Designing a minibinder against a bacterial thiol:disulfide interchange protein

The target is a bacterial thiol:disulfide interchange protein, with this sequence: MIKHIALALTLAVAPLSSFAAQFVEGKHFTQISDKAPSAQPKLTEFYSFYCHNCFNMETQYLGDIKANLNKNVKFDSKHVDFMNSEIGTEVMRSLAVIQELDAGDKMTHAMFAAIQGDEGANGHGHDHDHSAHEKPELNNRDDIKKVFANNGFDINKYDAIADSKAVNDKIDLWRVQQREFRIQSVPAFIVNDKYAVNMGQVRTLGELIDLINYLAVEHK

The starting design is a minibinder of 65 residues: MKSYKLSKEQERIARKYLKDEKEIEEFKEFYKETPFHRAISNFEEIIEFFLEGGKDIEDYFEKRR

Predicted structure:
Amino acid sequence: MIKHIALALTLAVAPLSSFAAQFVEGKHFTQISDKAPSAQPKLTEFYSFYCHNCFNMETQYLGDIKANLNKNVKFDSKHVDFMNSEIGTEVMRSLAVIQELDAGDKMTHAMFAAIQGDEGANGHGHDHDHSAHEKPELNNRDDIKKVFANNGFDINKYDAIADSKAVNDKIDLWRVQQREFRIQSVPAFIVNDKYAVNMGQVRTLGELIDLINYLAVEHK
Amino acid sequence: MKSYKLSKEQERIARKYLKDEKEIEEFKEFYKETPFHRAISNFEEIIEFFLEGGKDIEDYFEKRR
């Protein structure tokens, strides 16, 4: 009983951090769910392999963000369904396949590059190549499987995994959450399934990381 | 904020140019102010800007407009 009272007093003192005064609901973040926050603190990035800013986030800042999350904050990635097409669904499904294979950031990058070309993320003044780059065309699942094969993955397993209950359930959940959280632009950062970061109101990498950690482990 | 953590590759690069832990921590305070809406051209160029006396990383990005 006394330990619980001491813990409550500690929490009452701790929440007066400068971040509670710095970060304002309705400005820097919004509540997008009335449900209780997730029991596991987590950061979820919603994105699309078709999204230029998502490719930029993946190549330039996501590593820094993940490295600076509080140690109890888990990271998860989800793909939006903005294309509403057969190939768009297969591209969305490919992220779920990457996750089931535990294929890591290398395969994620390969899918971005396959859709946007190597210039997608690097075209912001880093491009020293004066020729037009031909982007790979991904028109069907077989084209996606070629990307996986070119990155050392056994394409004989792709269809079984892609059509599995686990992958189908995952993309169904992502569609439900996209609607539930009202995801209208990507990349979107959702904290504890309850708060969305207002990306336009956060300027620096340090501010973004501080806000995410505040929402994940300090904010009630 | 706790001390900003560079990636393993970023730390390897930074240690080639920065002379001690104090300078590395000063660089981290400078680097965390990177405008994340702007593309980074080259991590080493940012270190070089810092070493040339750059105090505000925003000035690095303004010179590249």

The site joins two main stretches of the target. One is helical and presents Q60, Y61, D64 and N68. The other runs from a loop bearing M199, V202, R203 and T204 into a helix bearing L205, G206, L208, I209 and D210. Every structure and outcome here is computed, and none comes from a laboratory measurement.

At the start, binder F36 lies between these stretches, in a loop that makes several backbone hydrogen bonds to the target. Binder Y4, Q10 and Y31 hydrogen bond to target D64, and binder E58 forms a salt bridge with target R203. Each trial mutates the baseline, meaning the best binder so far, and is compared with it.

What happens with F36→E? Predicted affinity falls sharply. The binder's phenylalanine rests against target M57, Y61, M199, V202, R203, T204 and L208, and its backbone bonds to that of R203. With glutamate, the binder cannot be placed reliably. The likely reason is that a carboxylate must give up water to enter this largely nonpolar pocket and gets little in return.

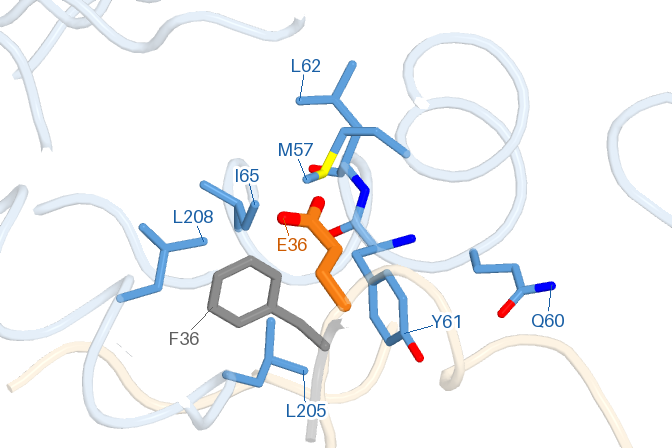
F36→E is overlaid on the earlier pose, with the old side chain gray, the new one orange, and target residues including M57, Y61 and L208 blue. These views use one predicted model apiece and draw its polar contacts as dashes; some don't hold up in repeat predictions, and the text doesn't count them.

How does the binder respond to T34→N + P35→Q? It ranks far lower. In the baseline, binder T34 makes a backbone-to-backbone hydrogen bond with target L205, while binder P35 only grazes target Y61, R203 and T204. The variant has no dependable bound arrangement. Branched threonine and rigid proline may shape the loop, though their separate roles cannot be told from this pair.

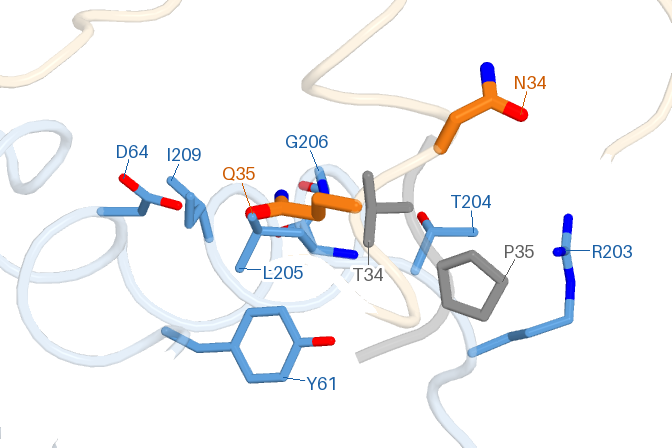
T34→N + P35→Q is overlaid on the earlier pose near target Y61, R203, T204 and L205.

What does R38→Y do? Predicted binding is greatly reduced. Binder R38 hydrogen bonds to target Y61 through its backbone, and the tyrosine variant yields no trustworthy complex. Tyrosine has the same backbone groups to offer, so that contact does not explain the loss.

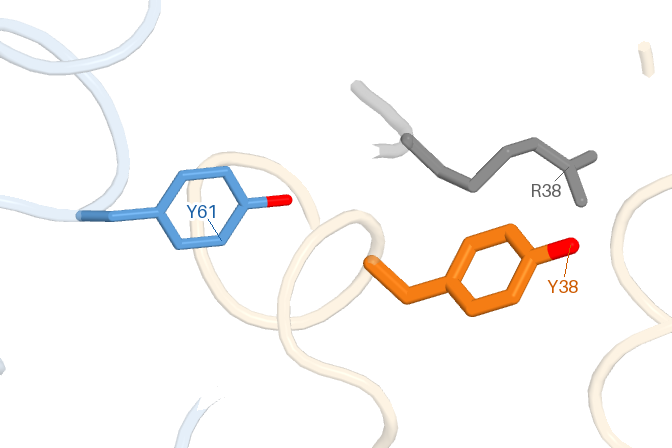
R38→Y is superimposed on the earlier pose beside target Y61.

And if a methyl group is removed, with A39→G? The design ranks higher and becomes the baseline. Binder A39 makes only faint contact with target N56, Q60 and Y61, whereas glycine forms a backbone hydrogen bond to Y61. Meanwhile binder R38 loses its bond to target Y61, and binder I40 loses its bond to target Q60 and its packing against Y61. Glycine allows backbone angles that alanine disfavors, which may let the loop settle more comfortably.

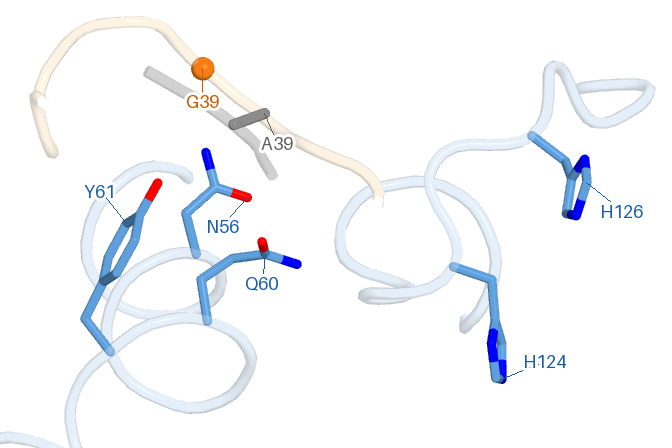
A39→G is shown with target residues including N56, Q60 and Y61.

With G39 in place, how does T34→L + H37→M fare? Predicted affinity drops steeply. Binder T34 lies against target L205 and bonds to its backbone, while binder H37 touches target M199 and hydrogen bonds to the backbones of M199 and V202. No reliable placement emerges for the variant. Methionine cannot reproduce histidine's side-chain bonds, a plausible cost, but the leucine may also contribute.

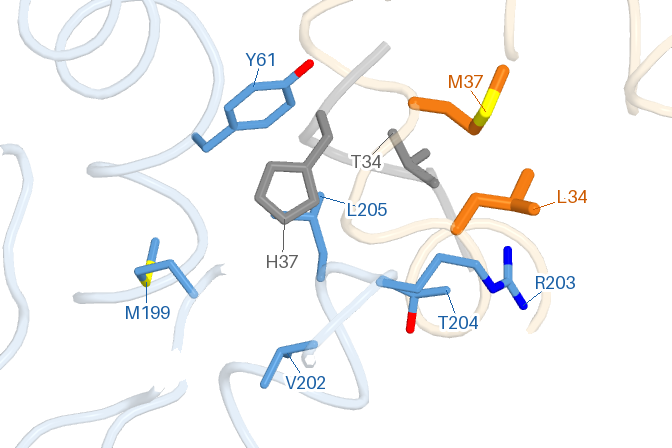
T34→L + H37→M is overlaid on the earlier pose near target M199, V202 and L205.

What comes of E33→D + P35→L? The pair ranks far below the baseline. Both original binder residues merely brush target R203 and T204, with the proline also near target Y61, yet the variant's position on the target becomes uncertain. Such light contacts explain little. The mutations may instead disturb the turn from the binder's second helix into its loop.

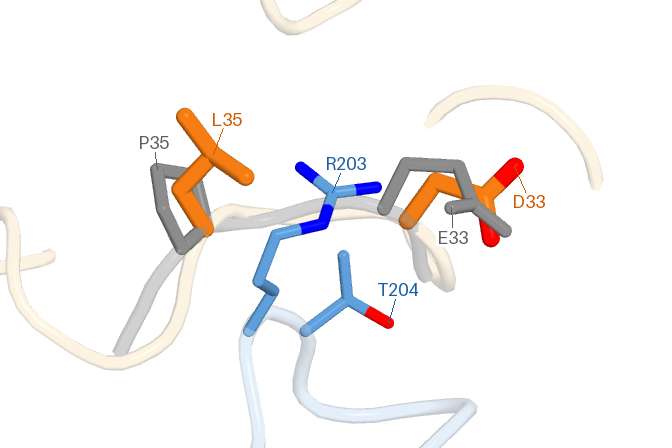
E33→D + P35→L appears beside target R203 and T204.

What about E33→H alone? Predicted binding is reduced. The binder's glutamate skims target R203 and T204, and histidine skims only T204. Losing a negative charge near the target's arginine may weaken their attraction, although this baseline has no steady salt bridge between them.

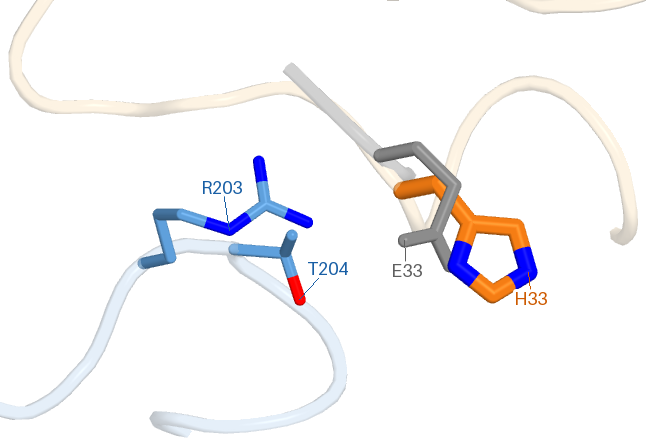
E33→H is shown with target R203 and T204.

Where does M1→K + S41→I rank? It comes out lower than the baseline. Binder M1 lies against target D210, but lysine finds no lasting partner despite its opposite charge. Binder S41 scarcely meets target Q60 and Y61, while isoleucine makes a backbone bond to Q60 and leans on Y61. Binder F36 also gains a backbone bond to target Y61. Added contacts evidently do not guarantee a better design, and either mutation could be responsible.

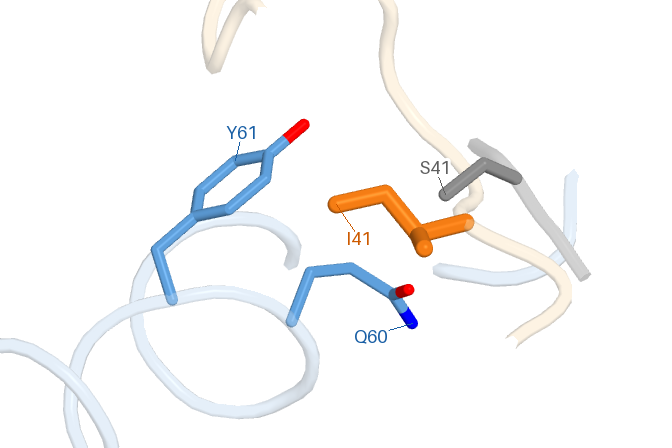
S41→I is shown with target Q60 and Y61.

How do the conservative mutations Y31→F + E33→D turn out? Predicted affinity falls a long way. In this baseline binder Y31 only grazes target D64 and L205, as does its replacement. The shorter acid at binder position 33 stays near target T204 but no longer reaches R203, and binder F36 gains a backbone bond to target Y61. These small shifts do not account for so large a loss.

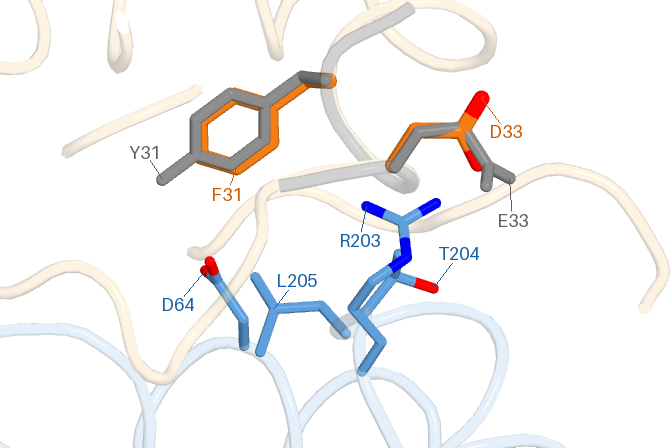
Y31→F + E33→D appears with target D64, R203, T204 and L205.

What is the effect of K32→R + F36→L? Predicted binding is improved, and both mutations join G39 in the baseline. Binder R32 keeps lysine's backbone bond to target G206, now packs against that residue, and adds a salt bridge to target D210. Binder L36 gives up target M199 but retains Y61, V202, R203, T204, L205 and L208, including the backbone bond to R203. Bonds from binder H37 to target V202 and from binder G39 to target Y61 disappear. Arginine pairs well with a carboxylate and leucine suits a nonpolar pocket, but neither is tested alone.

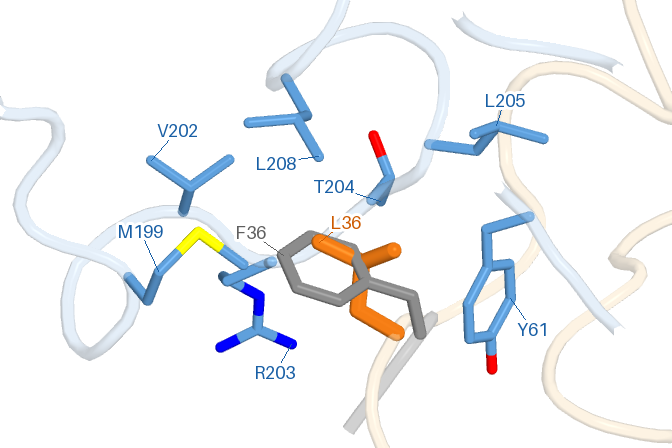
F36→L is shown among target residues including Y61, M199, V202, L205 and L208.

On this baseline, what does Y31→M bring? The design ranks much lower. Binder Y31 hydrogen bonds to target D64 here, whereas methionine hardly reaches it. Binder Y4 and T34 gain packing against target L205 without making up the difference. The missing hydroxyl may matter, but its bond comes and goes among baselines, so the ring's fit within the binder may matter too.

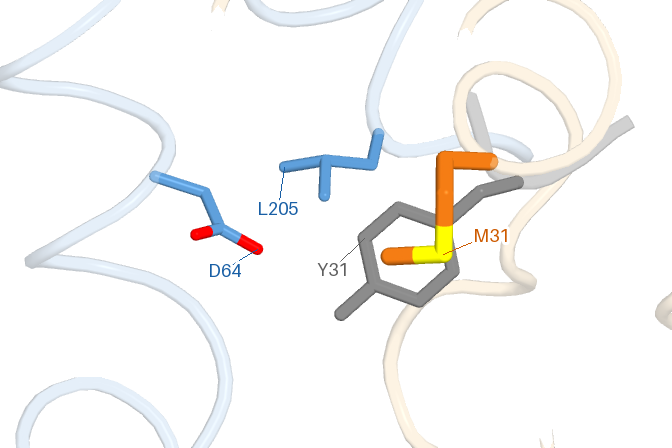
Y31→M is shown with target D64 and L205.

What if that mutation has a partner, as in Y31→M + S41→K? Predicted binding is again greatly reduced. In the baseline, binder Y31 bonds to target D64, and binder S41 now bonds to target Q60 through both backbone and side chain. The variant cannot be positioned with confidence. Since methionine alone is already costly, the lysine's own effect is unclear.

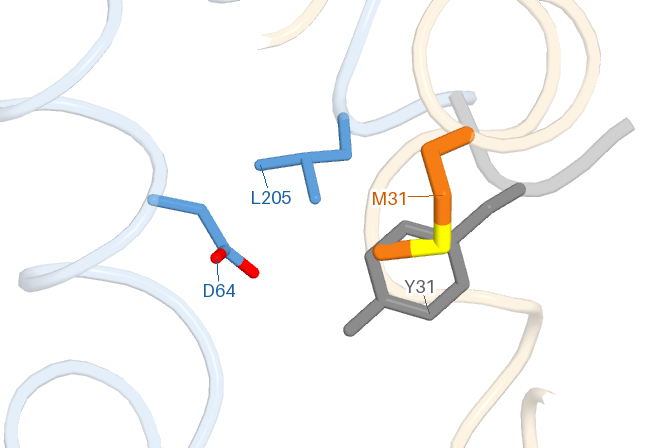
Y31→M is superimposed on the earlier pose near target D64 and L205.

How does L36→R + R65→K compare? Predicted affinity falls heavily. Binder R36 keeps the backbone bond to target R203, adds bonds to the backbones of target M199 and V202, and lies against those residues and T204. However, leucine's packing with target Y61, L205 and L208 is gone. Binder R32 gains a bond to the backbone of target G206, and binder position 65 has no stable contact in either form. The probable lesson is that polar bonds at the rim cannot replace a filled pocket.

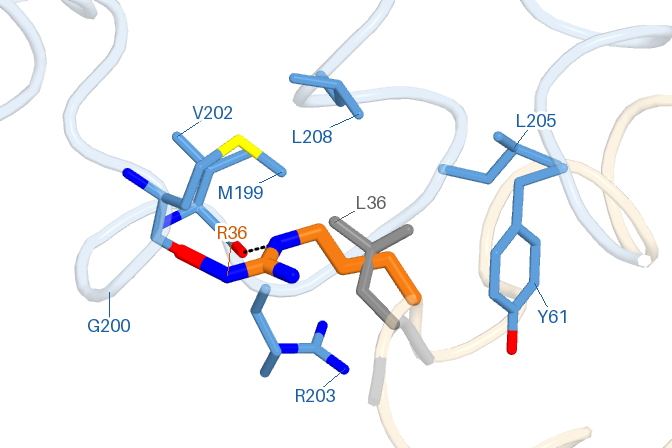
L36→R appears among target residues including Y61, M199, V202 and L208.

What follows from S41→L + R65→S? The variant ranks lower. Leucine keeps binder S41's backbone bond to target Q60 but trades the side-chain bond for packing against target Q60 and Y61. Binder I40 loses its contact with target Q60, and binder position 65 remains unengaged. A small hydroxyl may suit the glutamine better than a bulky hydrocarbon does, though the pair does not isolate this.

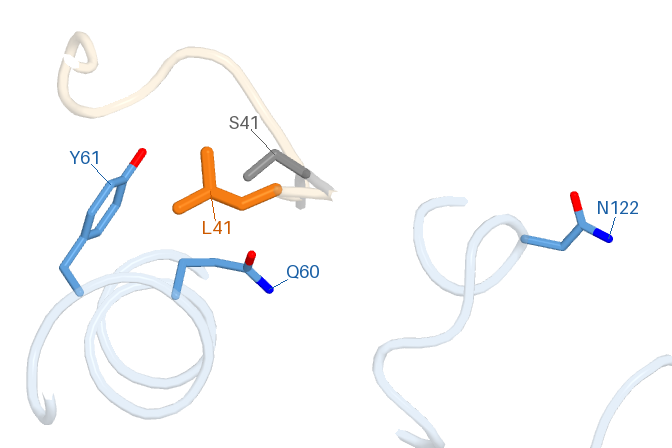
S41→L is shown with target Q60, Y61 and N122.

How does the loop take P35→T + I40→L? Predicted binding is reduced by a wide margin. Binder position 35 keeps a backbone bond to target Y61, and position 40 still rests on target Q60. Binder R32 gains a bond to the backbone of target G206, while binder L36 loses touch with target V202. The contacts offer little explanation, and the loss of proline's rigidity is only a possibility.

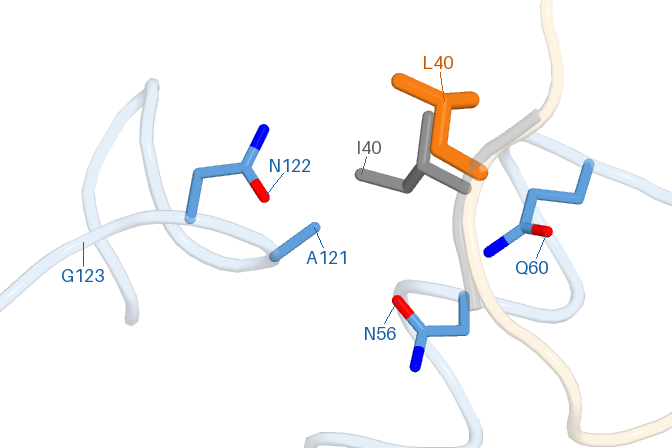
I40→L appears with target N56, Q60, A121, N122 and G123.

What do two histidines, E33→H + I40→H, do? Predicted affinity falls. Binder H40 keeps isoleucine's packing against target Q60 and adds a hydrogen bond to it, while binder position 33 still just brushes target T204. Binder Y4 gains contact with target I209, and binder R32 stops packing against target G206. E33→H ranks lower by itself on an earlier baseline, so H40 need not be the cause.

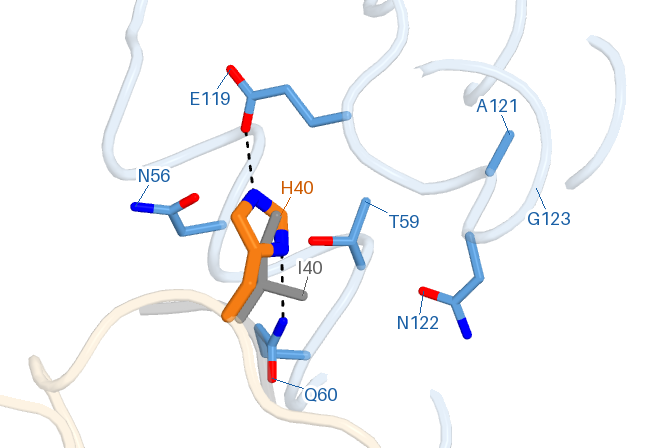
I40→H is shown with target residues including N56, T59, Q60 and E119.

Where does Q10→T + R65→E lead? Predicted affinity rises, and the pair enters the baseline. Binder T10 preserves glutamine's hydrogen bond to target D64, and binder E65, like the arginine, has no lasting target contact. New packing forms between binder Y4 and target I209, binder K5 and target A67, and binder S7 and target G63. Binder Y31 loses its bond to target D64, and binder L36 its contact with target V202. The shorter threonine may draw the binder's N-terminal segment closer, though an effect of the charge reversal cannot be excluded.

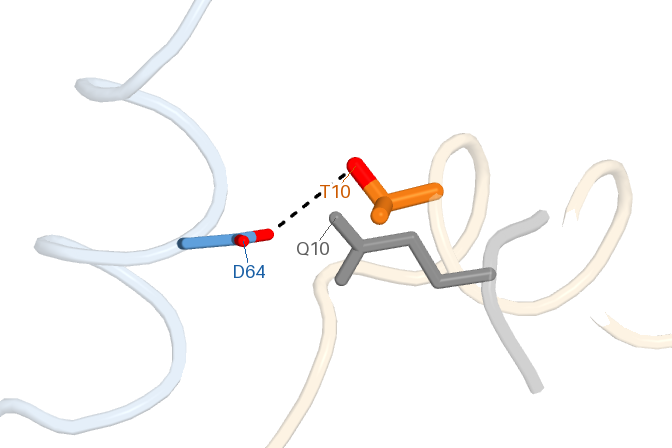
Q10→T is shown beside target D64.

The best design overall carries Q10→T + K32→R + F36→L + A39→G + R65→E. It ranks far higher than the start, and its interface is predicted with confidence.

Its sequence is: MKSYKLSKETERIARKYLKDEKEIEEFKEFYRETPLHRGISNFEEIIEFFLEGGKDIEDYFEKRE

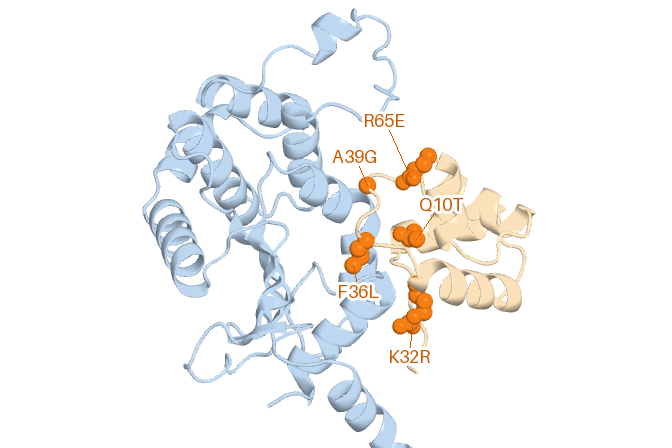
The whole final complex is shown with the target pale blue, the binder pale orange, and side chains that differ from the start as orange spheres.

For this target, the predictions favor a hydrophobic side chain at binder position 36, leucine or phenylalanine, seated against target Y61, L205 and L208. Around it, the backbones of binder residues 32, 34 and 36 pair with those of target G206, L205 and R203, and binder H37 bonds to the backbones of target M199 and V202. The favored binder loop keeps T34, P35 and R38 and has glycine at 39, although the evidence for T34, P35 and H37 comes only from paired mutations.

Beyond the pocket, the predictions favor complementary polar groups. Binder R32 pairs with target D210, and binder E33 and E58 with target R203. The hydroxyl-bearing binder residues Y4, S7 and T10 gather around target D64, and binder S41 bonds to target Q60. Tyrosine remains preferred at binder position 31 even without a constant hydrogen bond. The predictions argue against putting charge in the pocket, replacing the loop's proline, enlarging binder residue 41 or giving up the glutamate at 33, even where the variant gains contacts.